# Substitutions in an antibody Fv against an acyl dehydratase

The starting design is an antibody Fv modelled against an acyl dehydratase from Alphaproteobacteria. It sits across the target's N-terminal segment and the neighboring strands and helix.

Target: MQSDRPLALGPFRLRVDPARAAAYAQETGGDGASVPLAYPAIWLAEPSLFSAVRDLCDQRDVVPVHESQSFSYDAPLVAGESYDLSVTMSSEETPPRLTMIGTVATPQGEPCARIETILRLVPRAGFGSAS

Starting design: VH: EVQLVESGGGLVQPGGSLRLSCAASGFIISFFNMNWVRQAPGKGLEWVGQIANRPAGGTTHYAESVKGRFTISRDDSKNSLYLQMNSLKTEDTAVYYCAREPTRLVDLEWYWGQGTTVTVSS VL: DIVMTQTPLSLSVTPGQPASISCKSSQSLLNLLGIDMLNWVLQKPGQSPQRLIYEASKRDSGVPDRFSGSGSGTDFTLKISRVEAEDVGVYYCMQDLRDITFGQGTKLEIK

Computed backbone of the complex, before any changes:
């Protein structure tokens, strides 16, 4: 049986903002000189990518709840440098989940990092909306 | 500017082999799903196969009519897509197009090459 | 494979008149987002194919608004409100929910 194809998003050209990287490093106890390993998660919240997640959640009347996050690196990210982020989205229904796999590469196509984000999809009526 | 240029078509006898190339410019080929689509003379479009983008694992998928005989590959250093065609049959005679799939949100357009002609004939 | 069936296979239309092409799929084309993964592709004589409509009803950039797509699930329609000479060619419906498949094509001619 053939499954549905994951949805491909991007590539998005994104820059590591030195000030934001430094601030994030301070909040996570880093040395302030290197880009935190979790920094690319900030990019998954970027308005252009986040709109796709928001649209999906609004259409299905669900709230996304962060379930897991993982990172894998081939090369460190460098503050001030730009990268291409490619994202695939796939879902499952039992339990309802959205899996987002992000791949970060240089503009020349050299791989740097892989980000996996898993979101549990919770019905809005059952997730605190009865307030 | 996105461009796709196919090459390597020609005349080949049944049972023979041929390798098609698709040179990509204006984008990095490994970020996109890439397809081969063919059109026999006077006939409609027929999907041949796909290689998934590298972030999605670079997996290949083929139409049943070519499975086991055709192999799609990609060479990132040359920014090129390939179609290796073995055990060719007369019904493989067609114009072969290389095509780049869109992505959602950013690169919303399909891009097609001009095509390269393969003729399988005695 | 998802089978795509087009009707009619040929149309002859007086310039300025409307045209309508039907496409039926052997199974639903709705994806995880509830979006119909149905496309309309035009191949003009001597040219490479070009997509006109994606997600059943969205026009690609540069496609005139006289082209419209509609339908959902398994039944889809492409309409041209006023056919022009430049619209001549073969129209295909194409699904990209799974491994891509095309309809048989509908040849549009001006009479």
């Amino acid at each position: 049986m053939q499954s549905d194809r994951p949805l491909a998003l991007g590539p998005f050209r994104l820059r590591v903002d030195p000030a934001r990287a430094a601030a994030y490093a301070q909040e996570t106890g880093g040395d302030g000189a290197s880009v935190p390993l979790a920094y690319p998660a900030i990019w998954l919240a970027e308005p252009s990518l986040f709109s796709a997640v928001r649209d999906l959640c609004d259409q299905r009347d669900v709230v996304p709840v962060h379930e897991s996050q993982s990172f894998s690196y081939d090369a460190p990210l460098v503050a001030g440098e730009s990268y291409d982020l490619s994202v695939t989205m796939s879902s499952e229904e039992t339990p309802p989940r959205l899996t987002m796999i992000g791949t970060v590469a240089t503009p020349q196509g050299e791989p740097c990092a892989r980000i996996e984000t898993i979101l549990r999809l919770v019905p809005r009526a059952g997730f605190g909306s009865a307030s | 500017e996105v461009q796709l240029v196919e090459s390597g078509g020609g005349l080949v006898q049944p049972g023979g082999s041929l390798r098609l190339s698709c040179a990509a410019s204006g984008f990095i080929i490994s970020f996109f799903n890439m397809n081969w689509v063919r059109q026999a003379p006077g006939k409609g479009l027929e999907w041949v196969g796909q290689i998934a983008n590298r972030p999605a694992g670079g997996t290949t998928h083929y139409a049943e009519s070519v499975k086991g005989r055709f192999t799609i590959s990609r060479d990132d250093s040359k920014n090129s897509l390939y179609l290796q065609m073995n055990s060719l049959k007369t019904e493989d005679t067609a114009v072969y197009y290389c095509a780049r799939e869109p992505t959602r949100l950013v690169d919303l357009e399909w891009y097609w090459g001009q095509g390269t002609t393969v003729t399988v004939s005695s | 494979d998802i089978v795509m069936t087009q009707t009619p296979l040929s149309l002859s239309v007086t310039p300025g008149q409307p045209a309508s092409i039907s496409c039926k799929s052997s199974q639903s084309l709705l994806n995880l987002l509830g979006i119909d993964m149905l496309n309309w592709v035009l191949q003009k004589p001597g040219q490479s194919p070009q997509r006109l409509i994606y997600e059943a009803s969205k026009r690609d950039s540069g496609v005139p608004d006289r082209f419209s797509g509609s339908g959902s699930g398994t039944d889809f329609t492409l309409k041209i409100s006023r056919v022009e000479a430049e619209d001549v060619g073969v129209y295909y419906c194409m699904q990209d929910l799974r491994d891509i498949t095309f309809g048989q094509g509908t040849k549009l001619e001006i009479k």

All structures and binding outcomes here come from computational prediction, not measurement. Numbering is sequential along each chain, and binder residues are marked heavy or light.

CDR-H3 follows the target from A8 to F12, while CDR-H1 covers target P11 and CDR-H2 rests on nearby strands. CDR-L1 brings leucines against target L7 and L56, and CDR-L3 meets the polar stretch from target Q2 to R5. Each variant is compared with the working design, meaning the best so far.

## Heavy E101Y

Heavy E101, in CDR-H3, forms a salt bridge with target R5. In terms of predicted binding, tyrosine here makes the binder inferior to the starting design, so glutamate stays. The variant cannot be placed reliably on the target, but losing the negative charge opposite the arginine is a plausible cause.

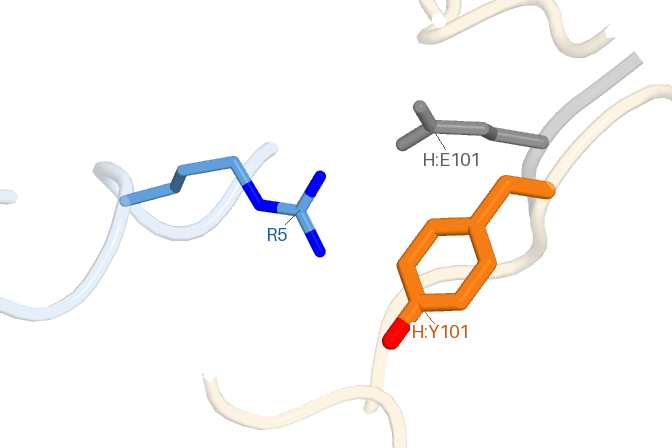
Heavy E101Y beside target R5, with the old side chain gray, the new one orange and target residues blue. These views use one predicted model apiece and draw its polar contacts as dashes; a bond that most other predictions lack is treated as absent in the text.

## Heavy I28Y

Heavy I28, in CDR-H1, rests against G109 in a target loop. Our model suggests that tyrosine hinders recognition of the target, and isoleucine is retained. No dependable structure shows why, though the longer aromatic side chain may fit poorly so near the loop's backbone.

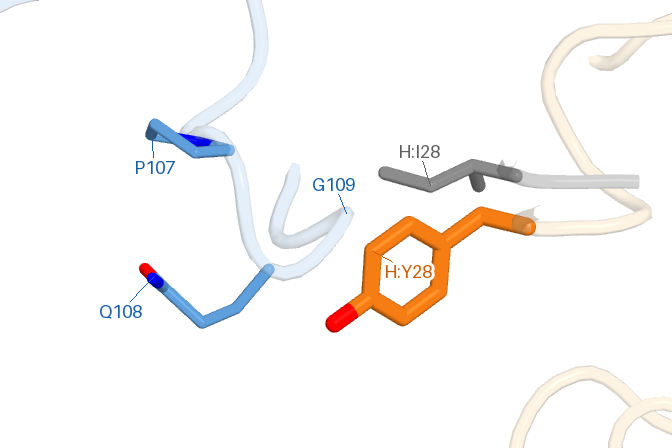
Heavy I28Y with target P107, Q108 and G109.

## Heavy R104S

Heavy R104, in CDR-H3, lies against target L9 and shares a backbone-to-backbone hydrogen bond with target A8. Were the binder to take on serine, the expected result would be a loss of binding, so arginine stays. The new contacts are uncertain. Serine could make the same backbone bond, which suggests that the long side chain matters too.

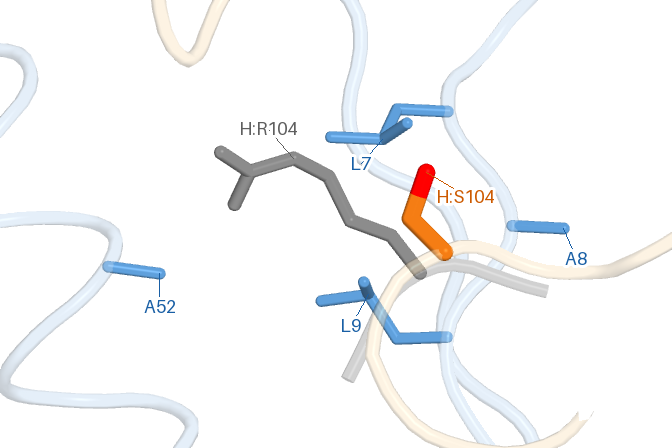
Heavy R104S with target L7, A8, L9 and A52.

## Heavy P55T

Heavy P55, in CDR-H2, touches the target's strand residues S86 and T103. Following substitution with threonine, the complex shows greatly improved predicted binding, and this variant becomes the working design.

Threonine keeps both contacts, spreads onto target V87, T88, I101 and G102, and hydrogen-bonds to target T103. Its hydroxyl and methyl groups probably suit this mixed polar and nonpolar surface, and removing proline may also free the loop. Elsewhere, light L32 trades target L7 for D4 and E93, and CDR-L3 loses some contact with target Q2 and D4.

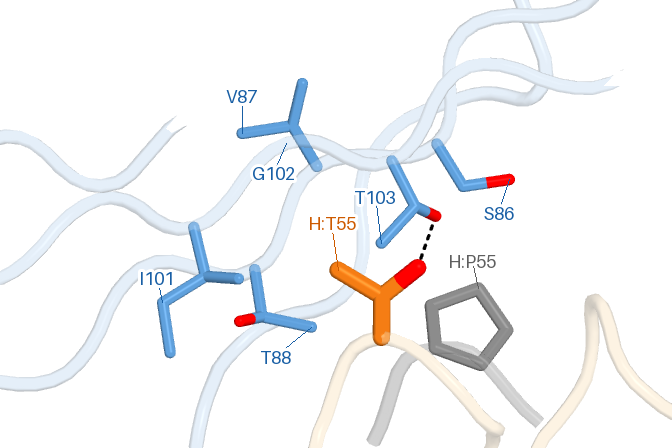
Heavy P55T with target S86 to T88 and I101 to T103.

## Heavy D107N

Heavy D107, in CDR-H3, only grazes target G10 and P11. For binding the target, asparagine is predicted to make the binder superior to the working design, and it is carried forward.

The new residue hydrogen-bonds to the backbone of target G10. A likely explanation is that an amide can donate a hydrogen to a backbone carbonyl, which a charged carboxylate cannot. Nearby, heavy R104 gains contact with target L9, and heavy L105 with target L49.

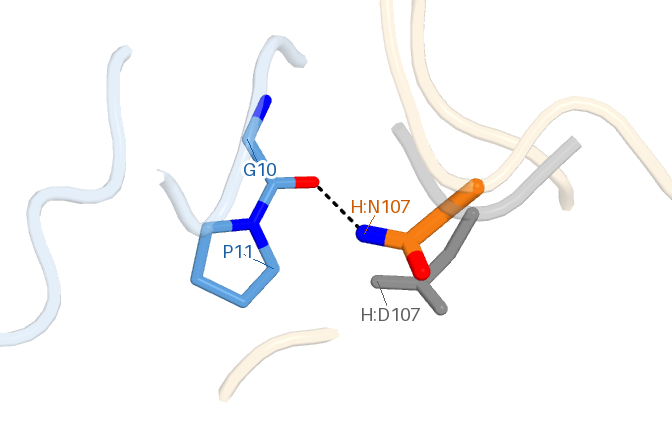
Heavy D107N with target G10 and P11.

## Heavy N53G/light D99S

Heavy N53, in CDR-H2, brushes target A8 and T88, and light D99, in CDR-L3, now just reaches target R5. The model suggests that glycine and serine together do not affect recognition, and neither is kept. Glycine has no lasting target contact and serine stays marginal, so both positions seem peripheral.

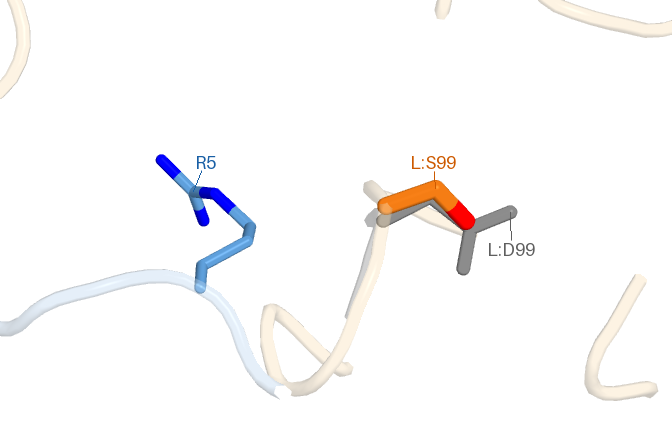
Light D99S with target R5.

## Light L32I

Light L32, in CDR-L1, touches target S91 and E93, and its backbone hydrogen-bonds to target D4 and R60. With isoleucine here, we would expect no real change in binding, so leucine stays. Isoleucine lacks those bonds and settles against target L7, L56, S90 and S91. This packing, with added hydrogen bonds from CDR-L3, may offset the loss.

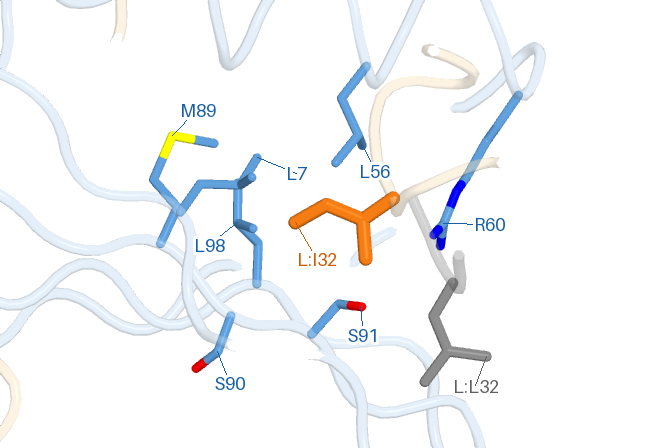
Light L32I with target L7, L56, R60, S90 and S91.

## Heavy A56Q

Heavy A56, in CDR-H2, scarcely reaches target T88. After the change to glutamine, the modelled complex shows essentially unchanged binding, and alanine is retained. Glutamine contacts target P6 and T88, but neighboring heavy T55 loses target S86 and V87, so the effects may cancel.

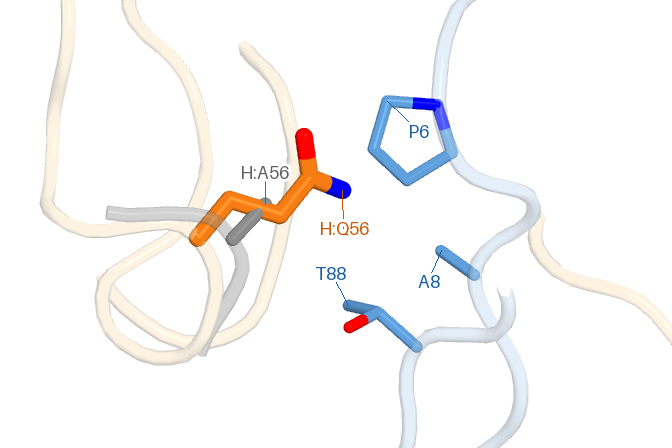
Heavy A56Q with target P6, A8 and T88.

## Heavy T103Y/R104W

Heavy T103 lies along target A8 to G10 and hydrogen-bonds to that glycine's backbone. Heavy R104 touches target L7 and L9 and pairs with the backbone of target A8. In terms of computed binding, the two aromatic substitutions make the binder far inferior to the working design, and they are dropped.

No trustworthy placement emerges. The bulky rings may keep CDR-H3 from lying close along the target strand, but neither can be blamed separately.

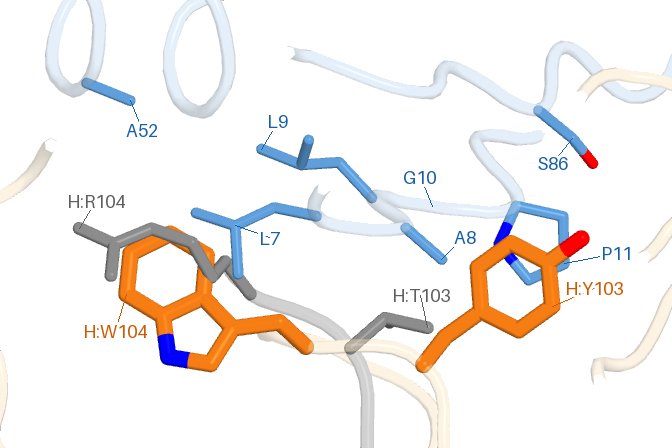
Heavy T103Y/R104W with target L7 to P11, A52 and S86.

## Light L33I

Light L33, in CDR-L1, sits against target L7, L56 and S91. Our model suggests that isoleucine leaves recognition much as it is, so leucine remains. Isoleucine loses target S91 but still covers both target leucines, which is probably this position's main job.

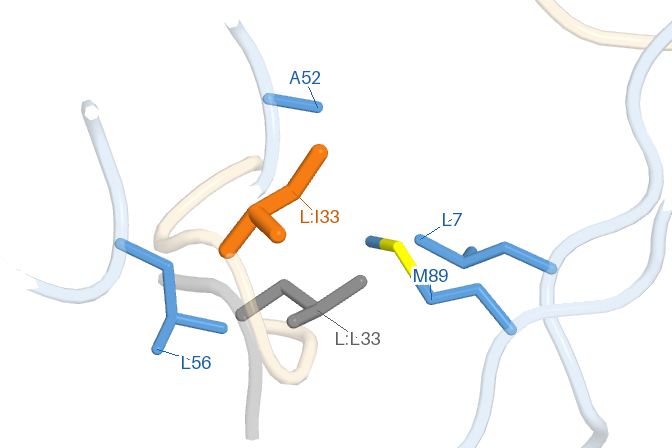
Light L33I with target L7, A52, L56 and M89, the old binder overlaid on the new pose.

## Heavy F31Y/light I35L

Heavy F31, in CDR-H1, contacts target P11, D84 and A105, while light I35, in CDR-L1, meets target L56. Were the binder to take on both substitutions, the predicted result would be an improvement in binding. Both enter the working design.

Tyrosine preserves the ring's contacts and adds hydrogen bonds to target D84 and the backbone of target T106. Light L35 still touches target L56. The new hydroxyl offers a plausible explanation, but no variant separates the two substitutions.

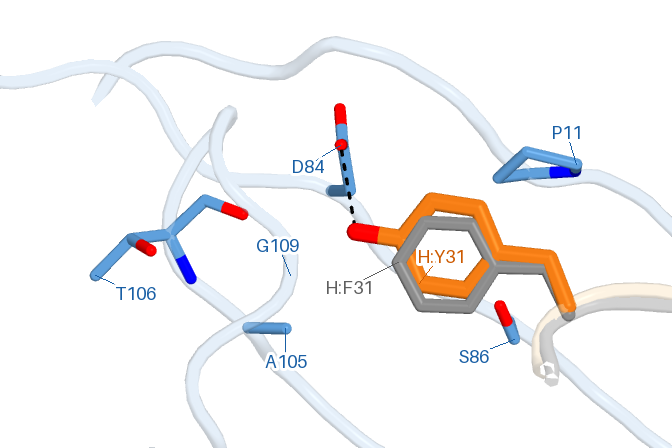
Heavy F31Y with target P11, D84, A105 and T106.

## Light R98L

Light R98, in CDR-L3, touches target Q2 and S3 and forms a salt bridge with target D4. Following substitution with leucine, the complex shows about the same predicted binding, and arginine stays. Only the contact with target Q2 survives, suggesting that this salt bridge near the chain's end contributes little.

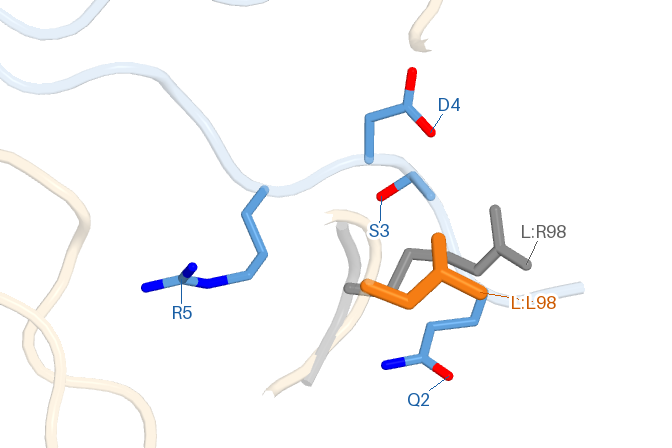
Light R98L with target Q2 to R5.

## Light L33I/L35V

Light L33 and light L35 both meet L56 on the target helix, and the former also touches target L7 and S91. In modelled binding, the double substitution is on par with the working design and is not kept.

Isoleucine holds both target leucines, while the shorter valine has no consistent contact. Light L32 moves onto target L56 and M89, perhaps compensating.

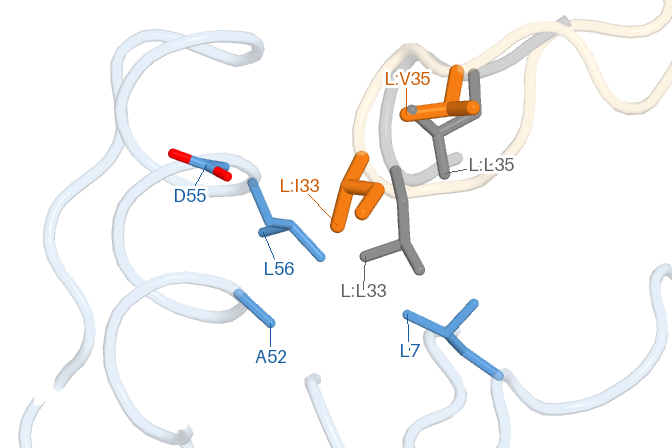
Light L33I/L35V with target L7, A52, D55 and L56, the old binder overlaid on the new pose.

## Heavy N33E

Heavy N33, in CDR-H1, makes only glancing contact with target R5. The model suggests that glutamate has little effect on recognition, so asparagine remains. Despite its complementary charge, glutamate forms no salt bridge. Target R5 gains a hydrogen bond with heavy Q50 and loses a salt bridge with light D96, possibly an even exchange.

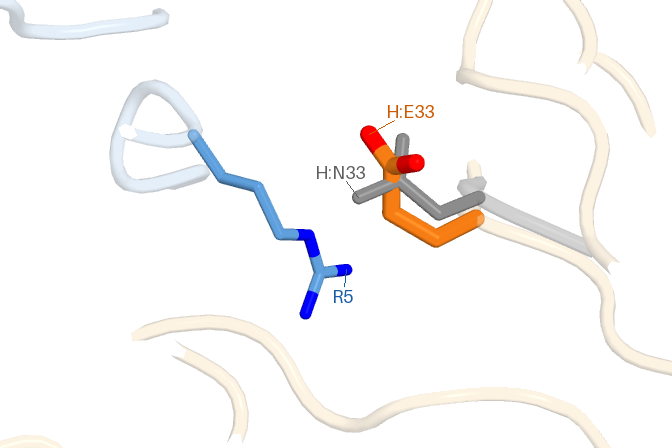
Heavy N33E with target R5.

## Heavy E101D

Heavy E101 still pairs with target R5. If the binder took on aspartate, the expected result would be no appreciable change in binding, so glutamate stays. The shorter acid keeps the salt bridge. Set beside the tyrosine variant, this suggests that charge matters more here than exact length.

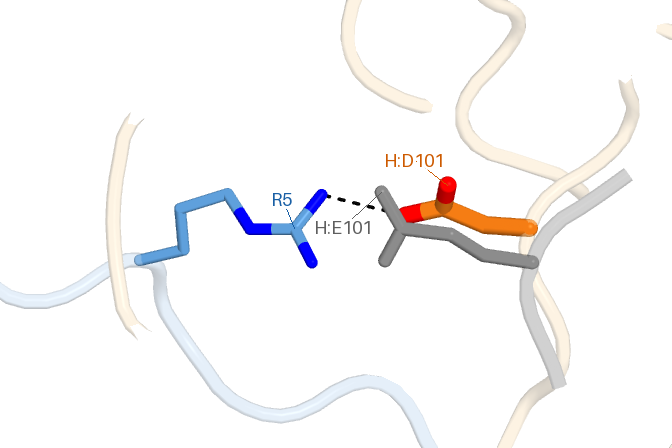
Heavy E101D with target R5.

## Light L32I alongside heavy Y31 and light L35

In the current working design, light L32 still touches target S91 and E93 and bonds through its backbone to target D4 and R60. Following the change to isoleucine, computed binding is about the same, and leucine is retained. Isoleucine again exchanges those bonds for contact with target L7 and L56, so the two arrangements appear comparable.

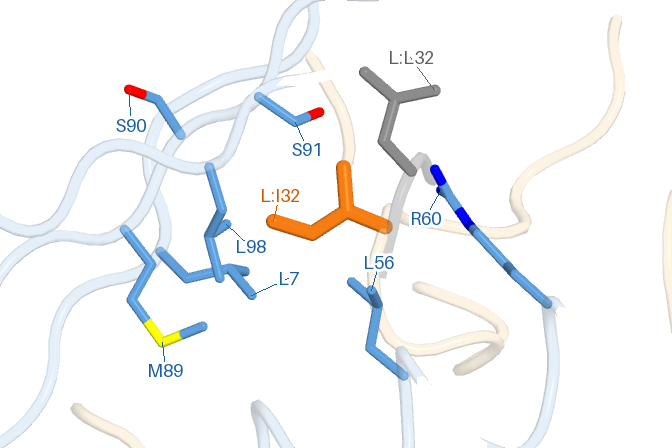
Light L32I with target L7, L56, R60 and S91, the old binder overlaid on the new pose.

## The final design: heavy F31Y/P55T/D107N and light I35L

The best design of the series has a confidently modelled interface and is predicted to bind far better than the start.

Final design: VH: EVQLVESGGGLVQPGGSLRLSCAASGFIISYFNMNWVRQAPGKGLEWVGQIANRTAGGTTHYAESVKGRFTISRDDSKNSLYLQMNSLKTEDTAVYYCAREPTRLVNLEWYWGQGTTVTVSS VL: DIVMTQTPLSLSVTPGQPASISCKSSQSLLNLLGLDMLNWVLQKPGQSPQRLIYEASKRDSGVPDRFSGSGSGTDFTLKISRVEAEDVGVYYCMQDLRDITFGQGTKLEIK

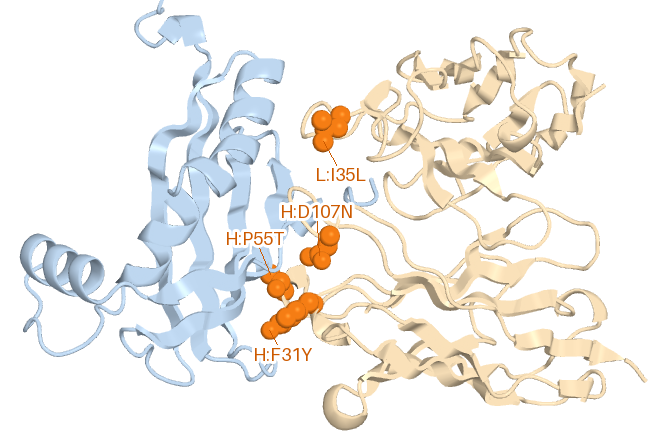
The final complex, with the target pale blue, the binder pale orange and side chains that differ from the start as orange spheres.

## What this target wants

The predictions favor side chains that add hydrogen bonds where the binder already meets the target. Threonine at heavy 55, facing the strands around target T103, gives the largest gain. Asparagine at heavy 107 suits the backbone of target G10. Tyrosine at heavy 31 reaches target D84 and T106, although its benefit is seen only together with light L35.

They also favor keeping heavy T103 and R104 along target L7 to G10, an acid at heavy 101 opposite target R5, and isoleucine at heavy 28. Either leucine or isoleucine serves at light 32 and 33, while the substitutions tried in CDR-L3 make little difference.

The changes to avoid, by these predictions, are tyrosine at heavy 28 or 101, serine at heavy 104 and, above all, paired bulky aromatics at heavy 103 and 104.